The target was a DUF4402 domain-containing protein from Polaribacter.

Target sequence: MKSLYKYDTYIKLLFLVALCYTKKTSGQPPVLPQRAITVYASQNLNFGLFYDSDGSGGSVTLDSQGNRTVTGTINTLPSYPGTPALFEIKLCQGRAITISYQPTSILTAANGDEIILEIGPTQKGGNGAVFATENNCNFITILRVGGTLIIPPNTKAGIFSGDFEISFDQQ

Starting minibinder sequence: MKFRYIVRYKDENGEEREAVFESDSLLEVIEKILKKFGDDISTKFIMPFLLSPEEAKEAEEEEKRRKQ

A model of the two together, with the target as the first chain:
């Protein structure tokens, strides 16, 4: 029988998995040719509030700097802006980071309607981009990630949800 | 007037669940949803809100009332 304590435990286990990545990389003796990367997600990707004025569909794009643009009959609410995802990346050893992600995902509402999420590009480039970092444990790189929502015609108002995955690998 | 939103999510066991959020204030119900899922879930979970034109008008009117 599962309880709310186990839900909290699952959240803590996911957090521990991230900590295990740091522990695996940080606990080694000297002279090891190994990678040490820590990633902390500090801000969610959020498109703010928007609506479709006549149901013709369109898109809302949030760039990596937080600017929104729309196409079709999509409109935004200026008082409710979006934010890019923010990742804080620390690389203690190594020279570069490769960014990878599933470029599209389906987001679903309770009524079964679907919209499409396109991830990126990131501040450092698109899927598969490589960027150089400081080889320094004291340096934290901030990476901003934007995206685009594609809203088909006749999509009903509602809340959509889904997951996306983005990975950072030391080269 | 009461605003009602349904959110689908996976619980601690990986099972699909629905949560219902209601309030007399549209902005309050949206804030409740963002509080629940924005604080407890990593950036791997995304939850956009598509408003109807009527809901968008109400949100702007509520914002004006909040600012006085």
């Amino acid at each position: 029988m599962k309880s709310l304590y186990k839900y909290d435990t699952y959240i803590k286990l996911l957090f521990l998995v991230a900590l295990c990545y740091t522990k695996k990389t940080s606990g080694q003796p000297p002279v090891l040719p190994q990678r040490a990367i820590t990633v902390y997600a500090s801000q969610n990707l959020n498109f703010g509030l928007f609506y479709d004025s006549d149901g013709s569909g369109g898109s809302v794009t949030l760039d990596s700097q937080g600017n929104r643009t729309v196409t079709g009959t999509i409109n935004t609410l200026p008082s409710y802006p979006g934010t890019p995802a923010l990742f804080e990346i620390k690389l203690c050893q190594g020279r570069a980071i490769t960014i990878s992600y599933q470029p599209t995902s389906i987001l679903t509402a309770a009524n079964g309607d679907e919209i499409i999420l396109e991830i990126g590009p990131t501040q450092k480039g698109g899927n598969g981009a490589v960027f150089a970092t400081e080889n320094n444990c004291n340096f934290i790189t901030i990476l901003r990630v934007g995206g685009t929502l594609i809203i088909p015609p006749n999509t009903k108002a509602g809340i959509f949800s889904g997951d996306f995955e983005i990975s950072f690998d030391q080269q | 007037m009461k605003f009602r939103y349904i959110v689908r999510y996976k619980d601690e066991n990986g099972e699909e669940r629905e949560a219902v959020f209601e309030s007399d204030s549209l902005l309050e119900v949206i804030e409740k949803i963002l509080k629940k899922f924005g604080d407890d879930i990593s950036t791997k979970f995304i939850m956009p809100f598509l408003l109807s034109p009527e809901e968008a008008k109400e949100a702007e009117e509520e914002e004006k009332r909040r600012k006085q």

All structures and effects on binding were computed rather than measured.

Step 1 changed F to Y at position 45 and L to N at position 51 of the binder. Following these edits, predicted binding was reduced relative to the template, meaning the best design so far. In strand 3, Y45 lost the phenylalanine's packing against target S161. In the next loop, N51 kept the backbone hydrogen bond to target F50 but gave up the leucine's nonpolar contact with target L49. Either loss could have been responsible.

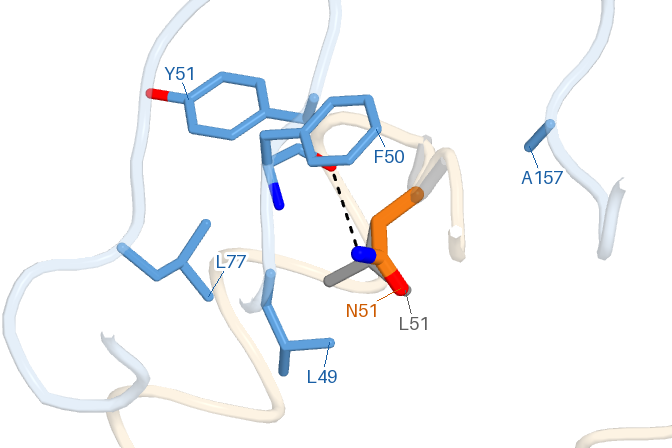
L to N at position 51 near target L49 and F50, with the old side chain gray, the new one orange and target residues blue. Each close-up shows one of several predicted models, with close polar atoms joined by dashes; the description keeps to bonds found in a majority of the models.

Under the edits of step 2, T to E at position 43 and I to M at position 46, the computed affinity hardly moved. Binder loop residue 43 remained at the fringe of the interface. In strand 3, M46 met the same target residues as the isoleucine (L45, F47, L107, L117 and F164), suggesting that this hydrophobic patch accepted either shape.

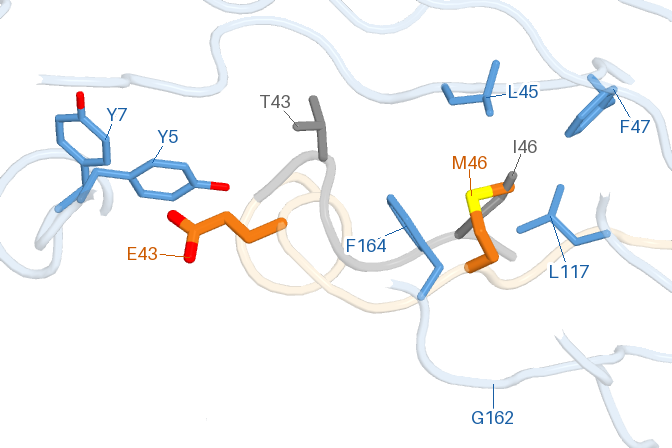
I to M at position 46 and T to E at position 43, with target L45, F47, L117 and F164.

The step 3 variant, R to P at position 8 and T to P at position 43, had a predicted affinity similar to the template's. In strand 1, P8 lost the arginine's contacts with target A110 but kept a backbone hydrogen bond to target S161. Binder P43 settled against target A41, so gains and losses may have cancelled.

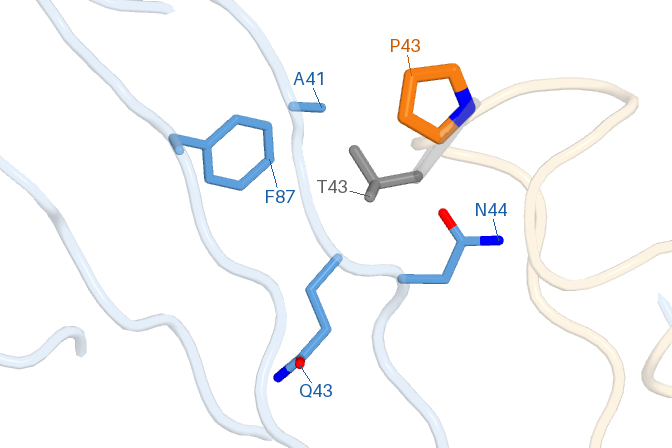
T to P at position 43, with target A41, Q43, N44 and F87.

Following P to R at position 48 and L to K at position 51 in step 4, modelled binding was greatly reduced. The binder could not be placed reliably, leaving no new contacts to interpret. Its P48, in strand 3, had rested among target F50, L107, L149 and F160, a nonpolar pocket probably ill suited to a long, charged side chain.

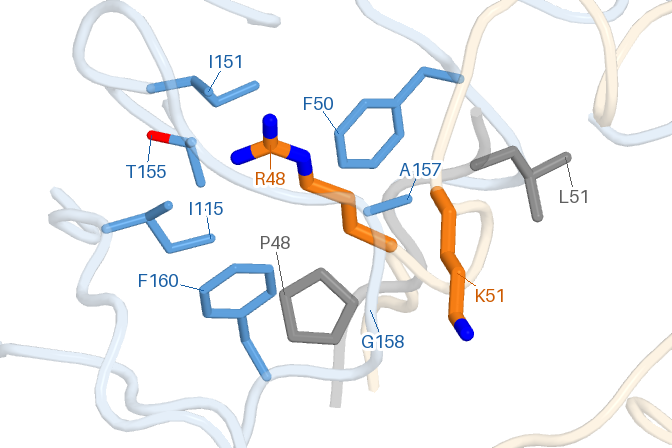
P to R at position 48 and L to K at position 51, overlaid on the template's pose near target F50, I151 and F160.

Under I to V at position 30 and P to R at position 48, in step 5, the expected affinity fell sharply, and the binding arrangement was again uncertain. In helix 1, I30 had touched target L49, and shortening it may have mattered, although the arginine shared with step 4 was the likelier cause.

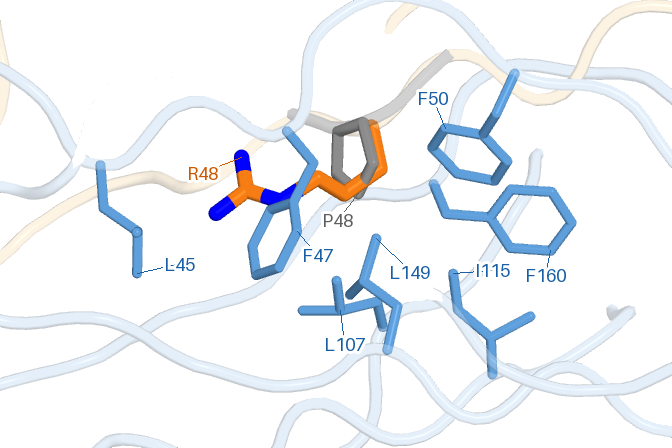
P to R at position 48, with target F50, L107, L149 and F160.

The step 6 variant, E to F at position 18 and L to N at position 51, had a much lower predicted affinity than the template. No dependable model of the complex emerged. In strand 2, E18 had made no steady target contact, and binder N51 had accompanied a milder decline in step 1, so the contacts did not explain the size of this loss.

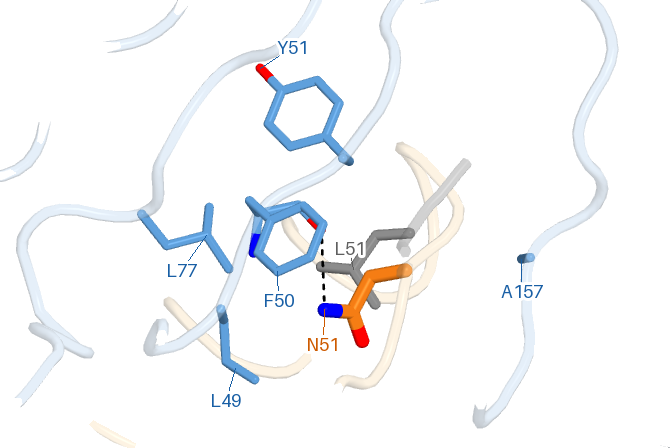
L to N at position 51, with target L49, F50 and Y51.

Following Y to F at position 5 and L to Y at position 51 in step 7, computed binding was strongly reduced, and the binder's placement was unresolved. In the template, Y5 of strand 1 had lain against target I159, and L51 against target L49. The first edit removed only a hydroxyl, which cast more suspicion on the bulky new ring at position 51.

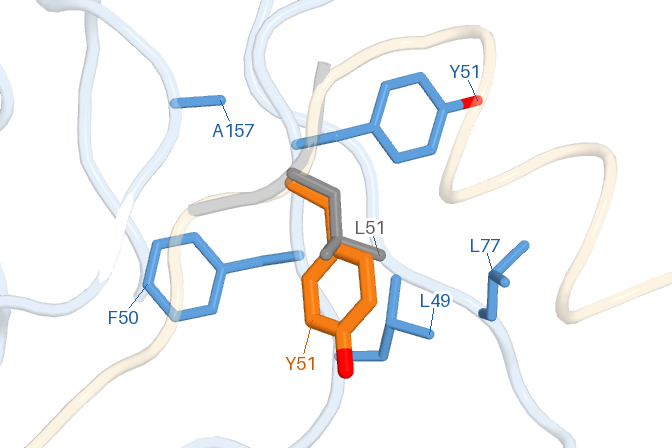
L to Y at position 51, with target L49, Y51 and L77.

Under the step 8 edits, L to Q at position 27 and I to K at position 33, the predicted affinity dropped steeply. No trustworthy complex was obtained. In helix 1, L27 had contacted target Y80, while I33 had grazed target I159. Making both polar may have weakened these contacts or the binder's own fold.

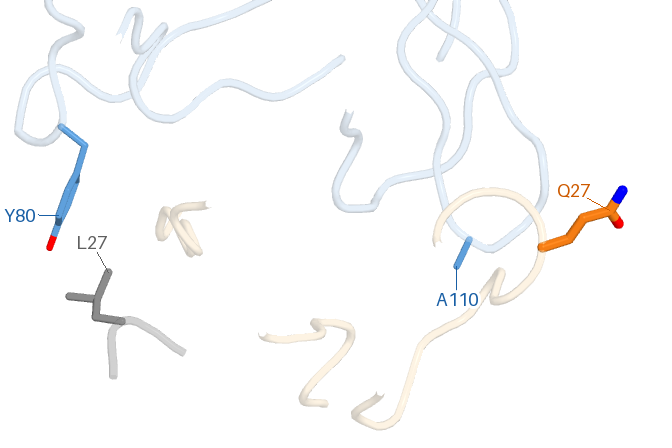
L to Q at position 27, overlaid on the template's pose with target Y80 and A110.

The step 9 variant, F to V at position 45 and P to R at position 48, was far below the template in modelled affinity. Binder V45 no longer reached target S161. Binder R48 hydrogen-bonded to the backbone of target L45 but lacked the proline's packing against target F50 and F160. Nearby, binder I46 lost target L45 and F47, and binder K44 lost its backbone bond to target F164. Accommodating the arginine apparently disturbed much of the strand.

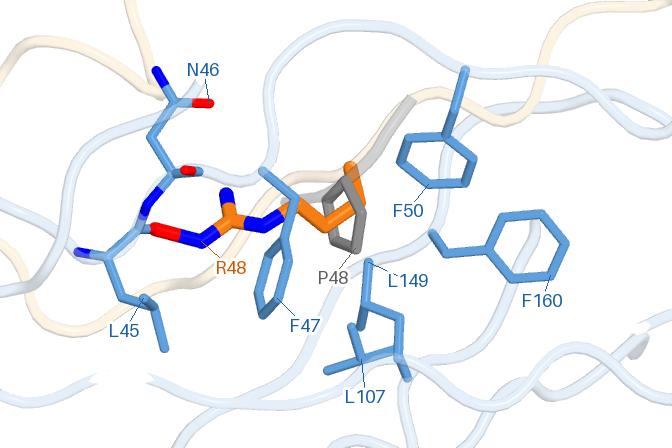
P to R at position 48, with target L45, N46, F47 and L107.

Following E to I at position 12 and N to D at position 13 in step 10, predicted binding was essentially unaltered. Both positions lay in a binder loop with no lasting target contact before or after, which probably explained their tolerance.

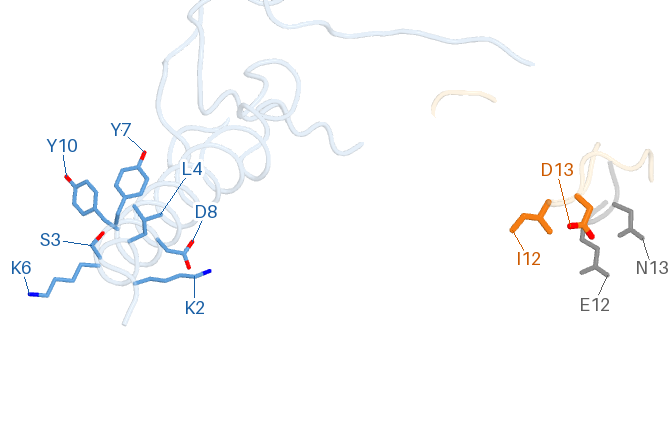
E to I at position 12 and N to D at position 13, with target L4, K6 and Y7.

Under F to L at position 45 and A to I at position 56, in step 11, the computed affinity moved downward. Binder L45 kept target S161 and added G162, while I56 in helix 2 met target Y51 and L77 as the alanine had. The cost may have been indirect, since binder I46 lost its packing against target F47 and L107.

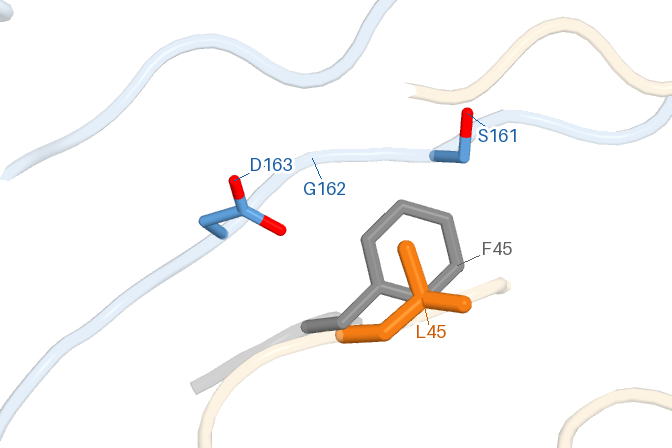
F to L at position 45, with target S161, G162 and D163.

The step 12 variant, T to H at position 43 and E to Y at position 63, roughly matched the template in predicted affinity. Binder H43 only brushed target N44. In helix 2, Y63 still lay against target S79 and Y80 but lacked the glutamate's hydrogen bond to the latter, suggesting that this bond was dispensable.

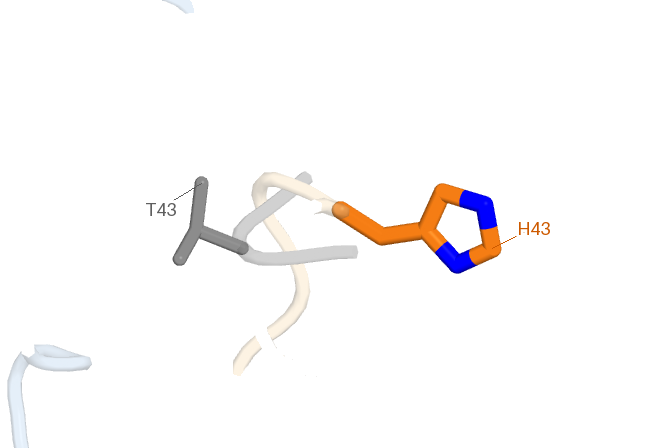
T to H at position 43, with the template overlaid on the variant's pose.

Following E to F at position 12 and L to T at position 50 in step 13, expected binding was reduced. Binder position 12 still made no steady contact. In strand 3, T50 gained a hydrogen bond to the backbone of target G158 but lost the leucine's packing against target Y51, T155 and A157. The extra bond seemingly could not compensate for leaving this site underfilled.

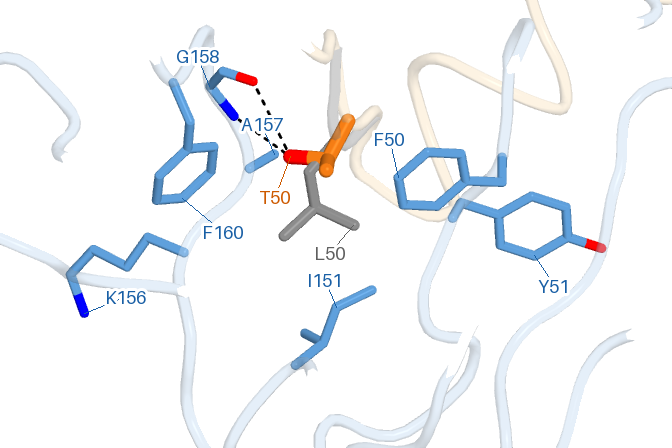
L to T at position 50, with target F50, Y51, G158 and F160.

Under the step 14 edits, I to G at position 6 and P to K at position 48, the modelled affinity declined. Like arginine earlier, binder K48 bonded to the backbone of target L45 and gave up packing against target F50 and F160. The binder shifted, and its I46 lost target F47. Binder position 6 made little contact either way, though a flexible glycine may have loosened strand 1.

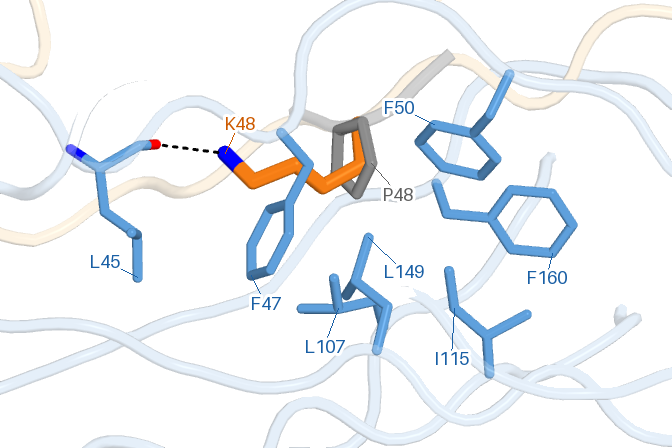
P to K at position 48, with target L45, F47, L107 and L149.

The step 15 variant, P to A at position 48 and L to Y at position 50, had a much higher predicted affinity than the template and replaced it. Binder Y50 kept all the leucine's partners, added target D52, I151 and K156, and hydrogen-bonded to the backbone of target T155. A large ring with a polar tip appeared to suit this site. Binder A48 packed only against target F50 and kept the backbone bond to target F160, but unlike proline it offered a backbone NH, which generally favors strand pairing. The two contributions could not be separated.

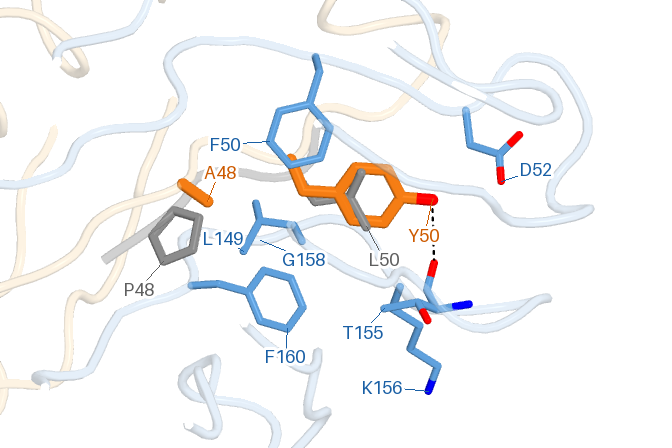
L to Y at position 50 and P to A at position 48, with target F50, D52, T155 and F160.

Following R to P at position 8 and E to L at position 18 in step 16, computed binding was reduced. Binder P8 rested against target A109 and A110 but lost the hydrogen bond that arginine made to target T108 in this template. Binder K44 also lost its backbone bond to target F164, while binder L18 found no steady partner. Because the same proline had been tolerated in step 3, the loss may have depended on the new template or the accompanying edit.

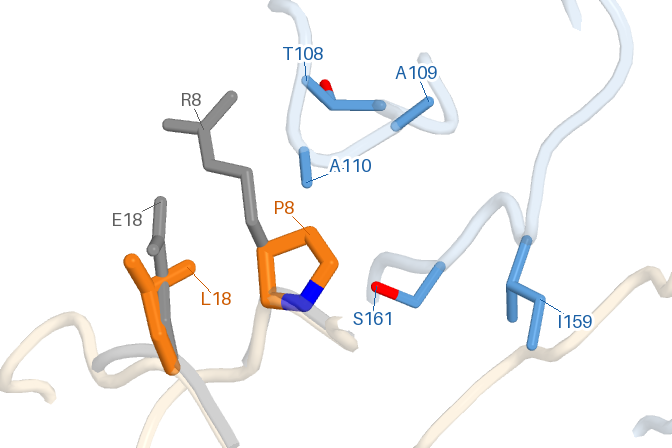
R to P at position 8 and E to L at position 18, with target T108, A109, A110 and S161.

Under I to V at position 41 and F to L at position 49, in step 17, the predicted affinity stayed about level, and neither edit was kept. Binder loop residue V41 lay along target A41 through N44, where isoleucine had only grazed A41. In strand 3, L49 preserved the backbone bonds to target G48 and F50 and the packing against target G48, L49 and I159, so an aromatic ring seemed unnecessary there.

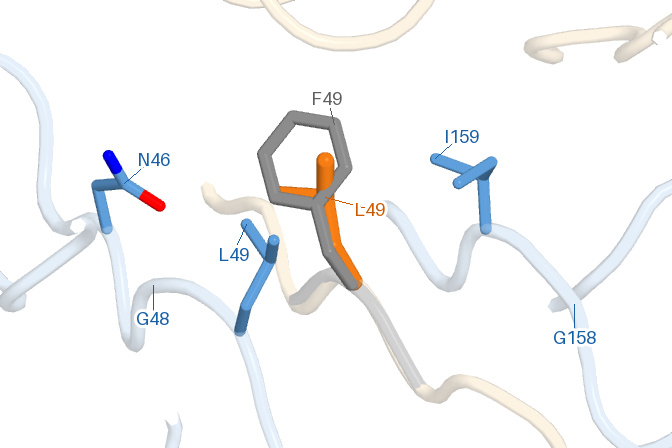
F to L at position 49, with target G48, L49 and I159.

The step 18 variant, K to R at position 36 and K to G at position 44, had a higher modelled affinity and became the template. Binder position 36, in helix 1, had no stable target contact with either residue. In the loop before strand 3, G44 gave up packing against target F87 but kept the backbone bond to target F164, and binder F45 gained contact with target N44. Glycine may have eased the turn into the strand, but the contacts did not clearly explain the gain.

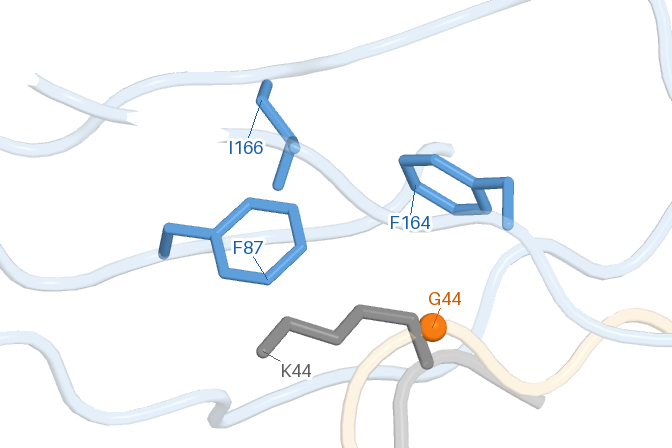
K to G at position 44, with target F87, F164 and I166.

Following I to V at position 41 and I to T at position 46 in step 19, predicted binding was enhanced, and both edits were kept. Binder V41 added target N44 to its contacts. Binder T46, beta-branched like isoleucine and so suited to a strand, retained target L45, F47, L107 and L117 and the backbone bond to target G162, while shedding packing against target G162 through F164. The valine had brought no net gain in step 17, hinting at a role for the threonine, but neither edit was tested alone.

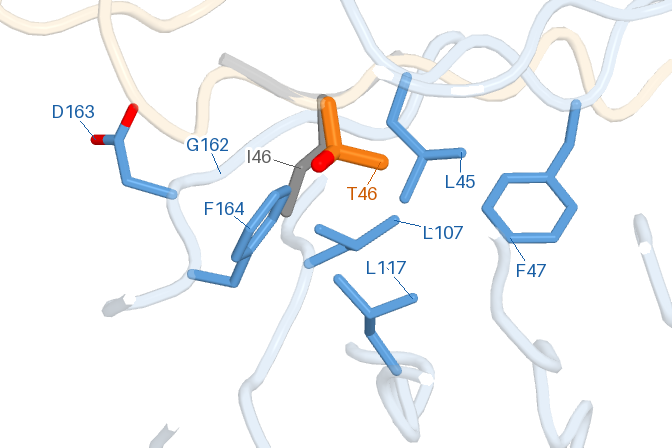
I to T at position 46, with target L45, F47, L107 and L117.

This design was the best overall, with a confidently modelled interface and far better predicted binding than the start. It carried R36, V41, G44, T46, A48 and Y50.

Final sequence: MKFRYIVRYKDENGEEREAVFESDSLLEVIEKILKRFGDDVSTGFTMAFYLSPEEAKEAEEEEKRRKQ

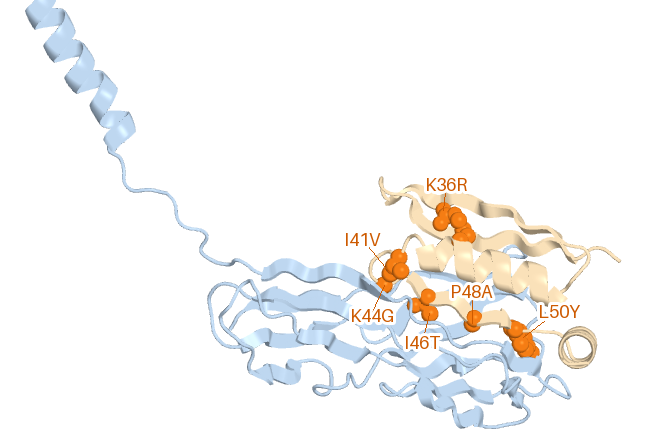
The final complex, with the target pale blue, the binder pale orange and side chains that differ from the start as orange spheres.

The predictions favored a binder whose residues 44 to 51 paired, backbone to backbone, with target L45 to F50 on one side and G158 to F164 on the other. Along this stretch, the best combination had glycine at 44, a medium-sized uncharged side chain at 46, a small nonpolar one at 48, and a tyrosine at 50 that both packed widely and formed a hydrogen bond. These residues arrived in paired edits, so their individual worth remained an inference. Hydrophobic residues at binder positions 41 and 49 supplied further packing, and every variant that replaced binder F45 or L51 fared worse, whereas binder position 43 tolerated varied chemistry. The predictions disfavored long, positively charged side chains at binder position 48 and, on thinner evidence, a small polar residue at 50 or polar replacements for L27 and I33 in the binder's first helix.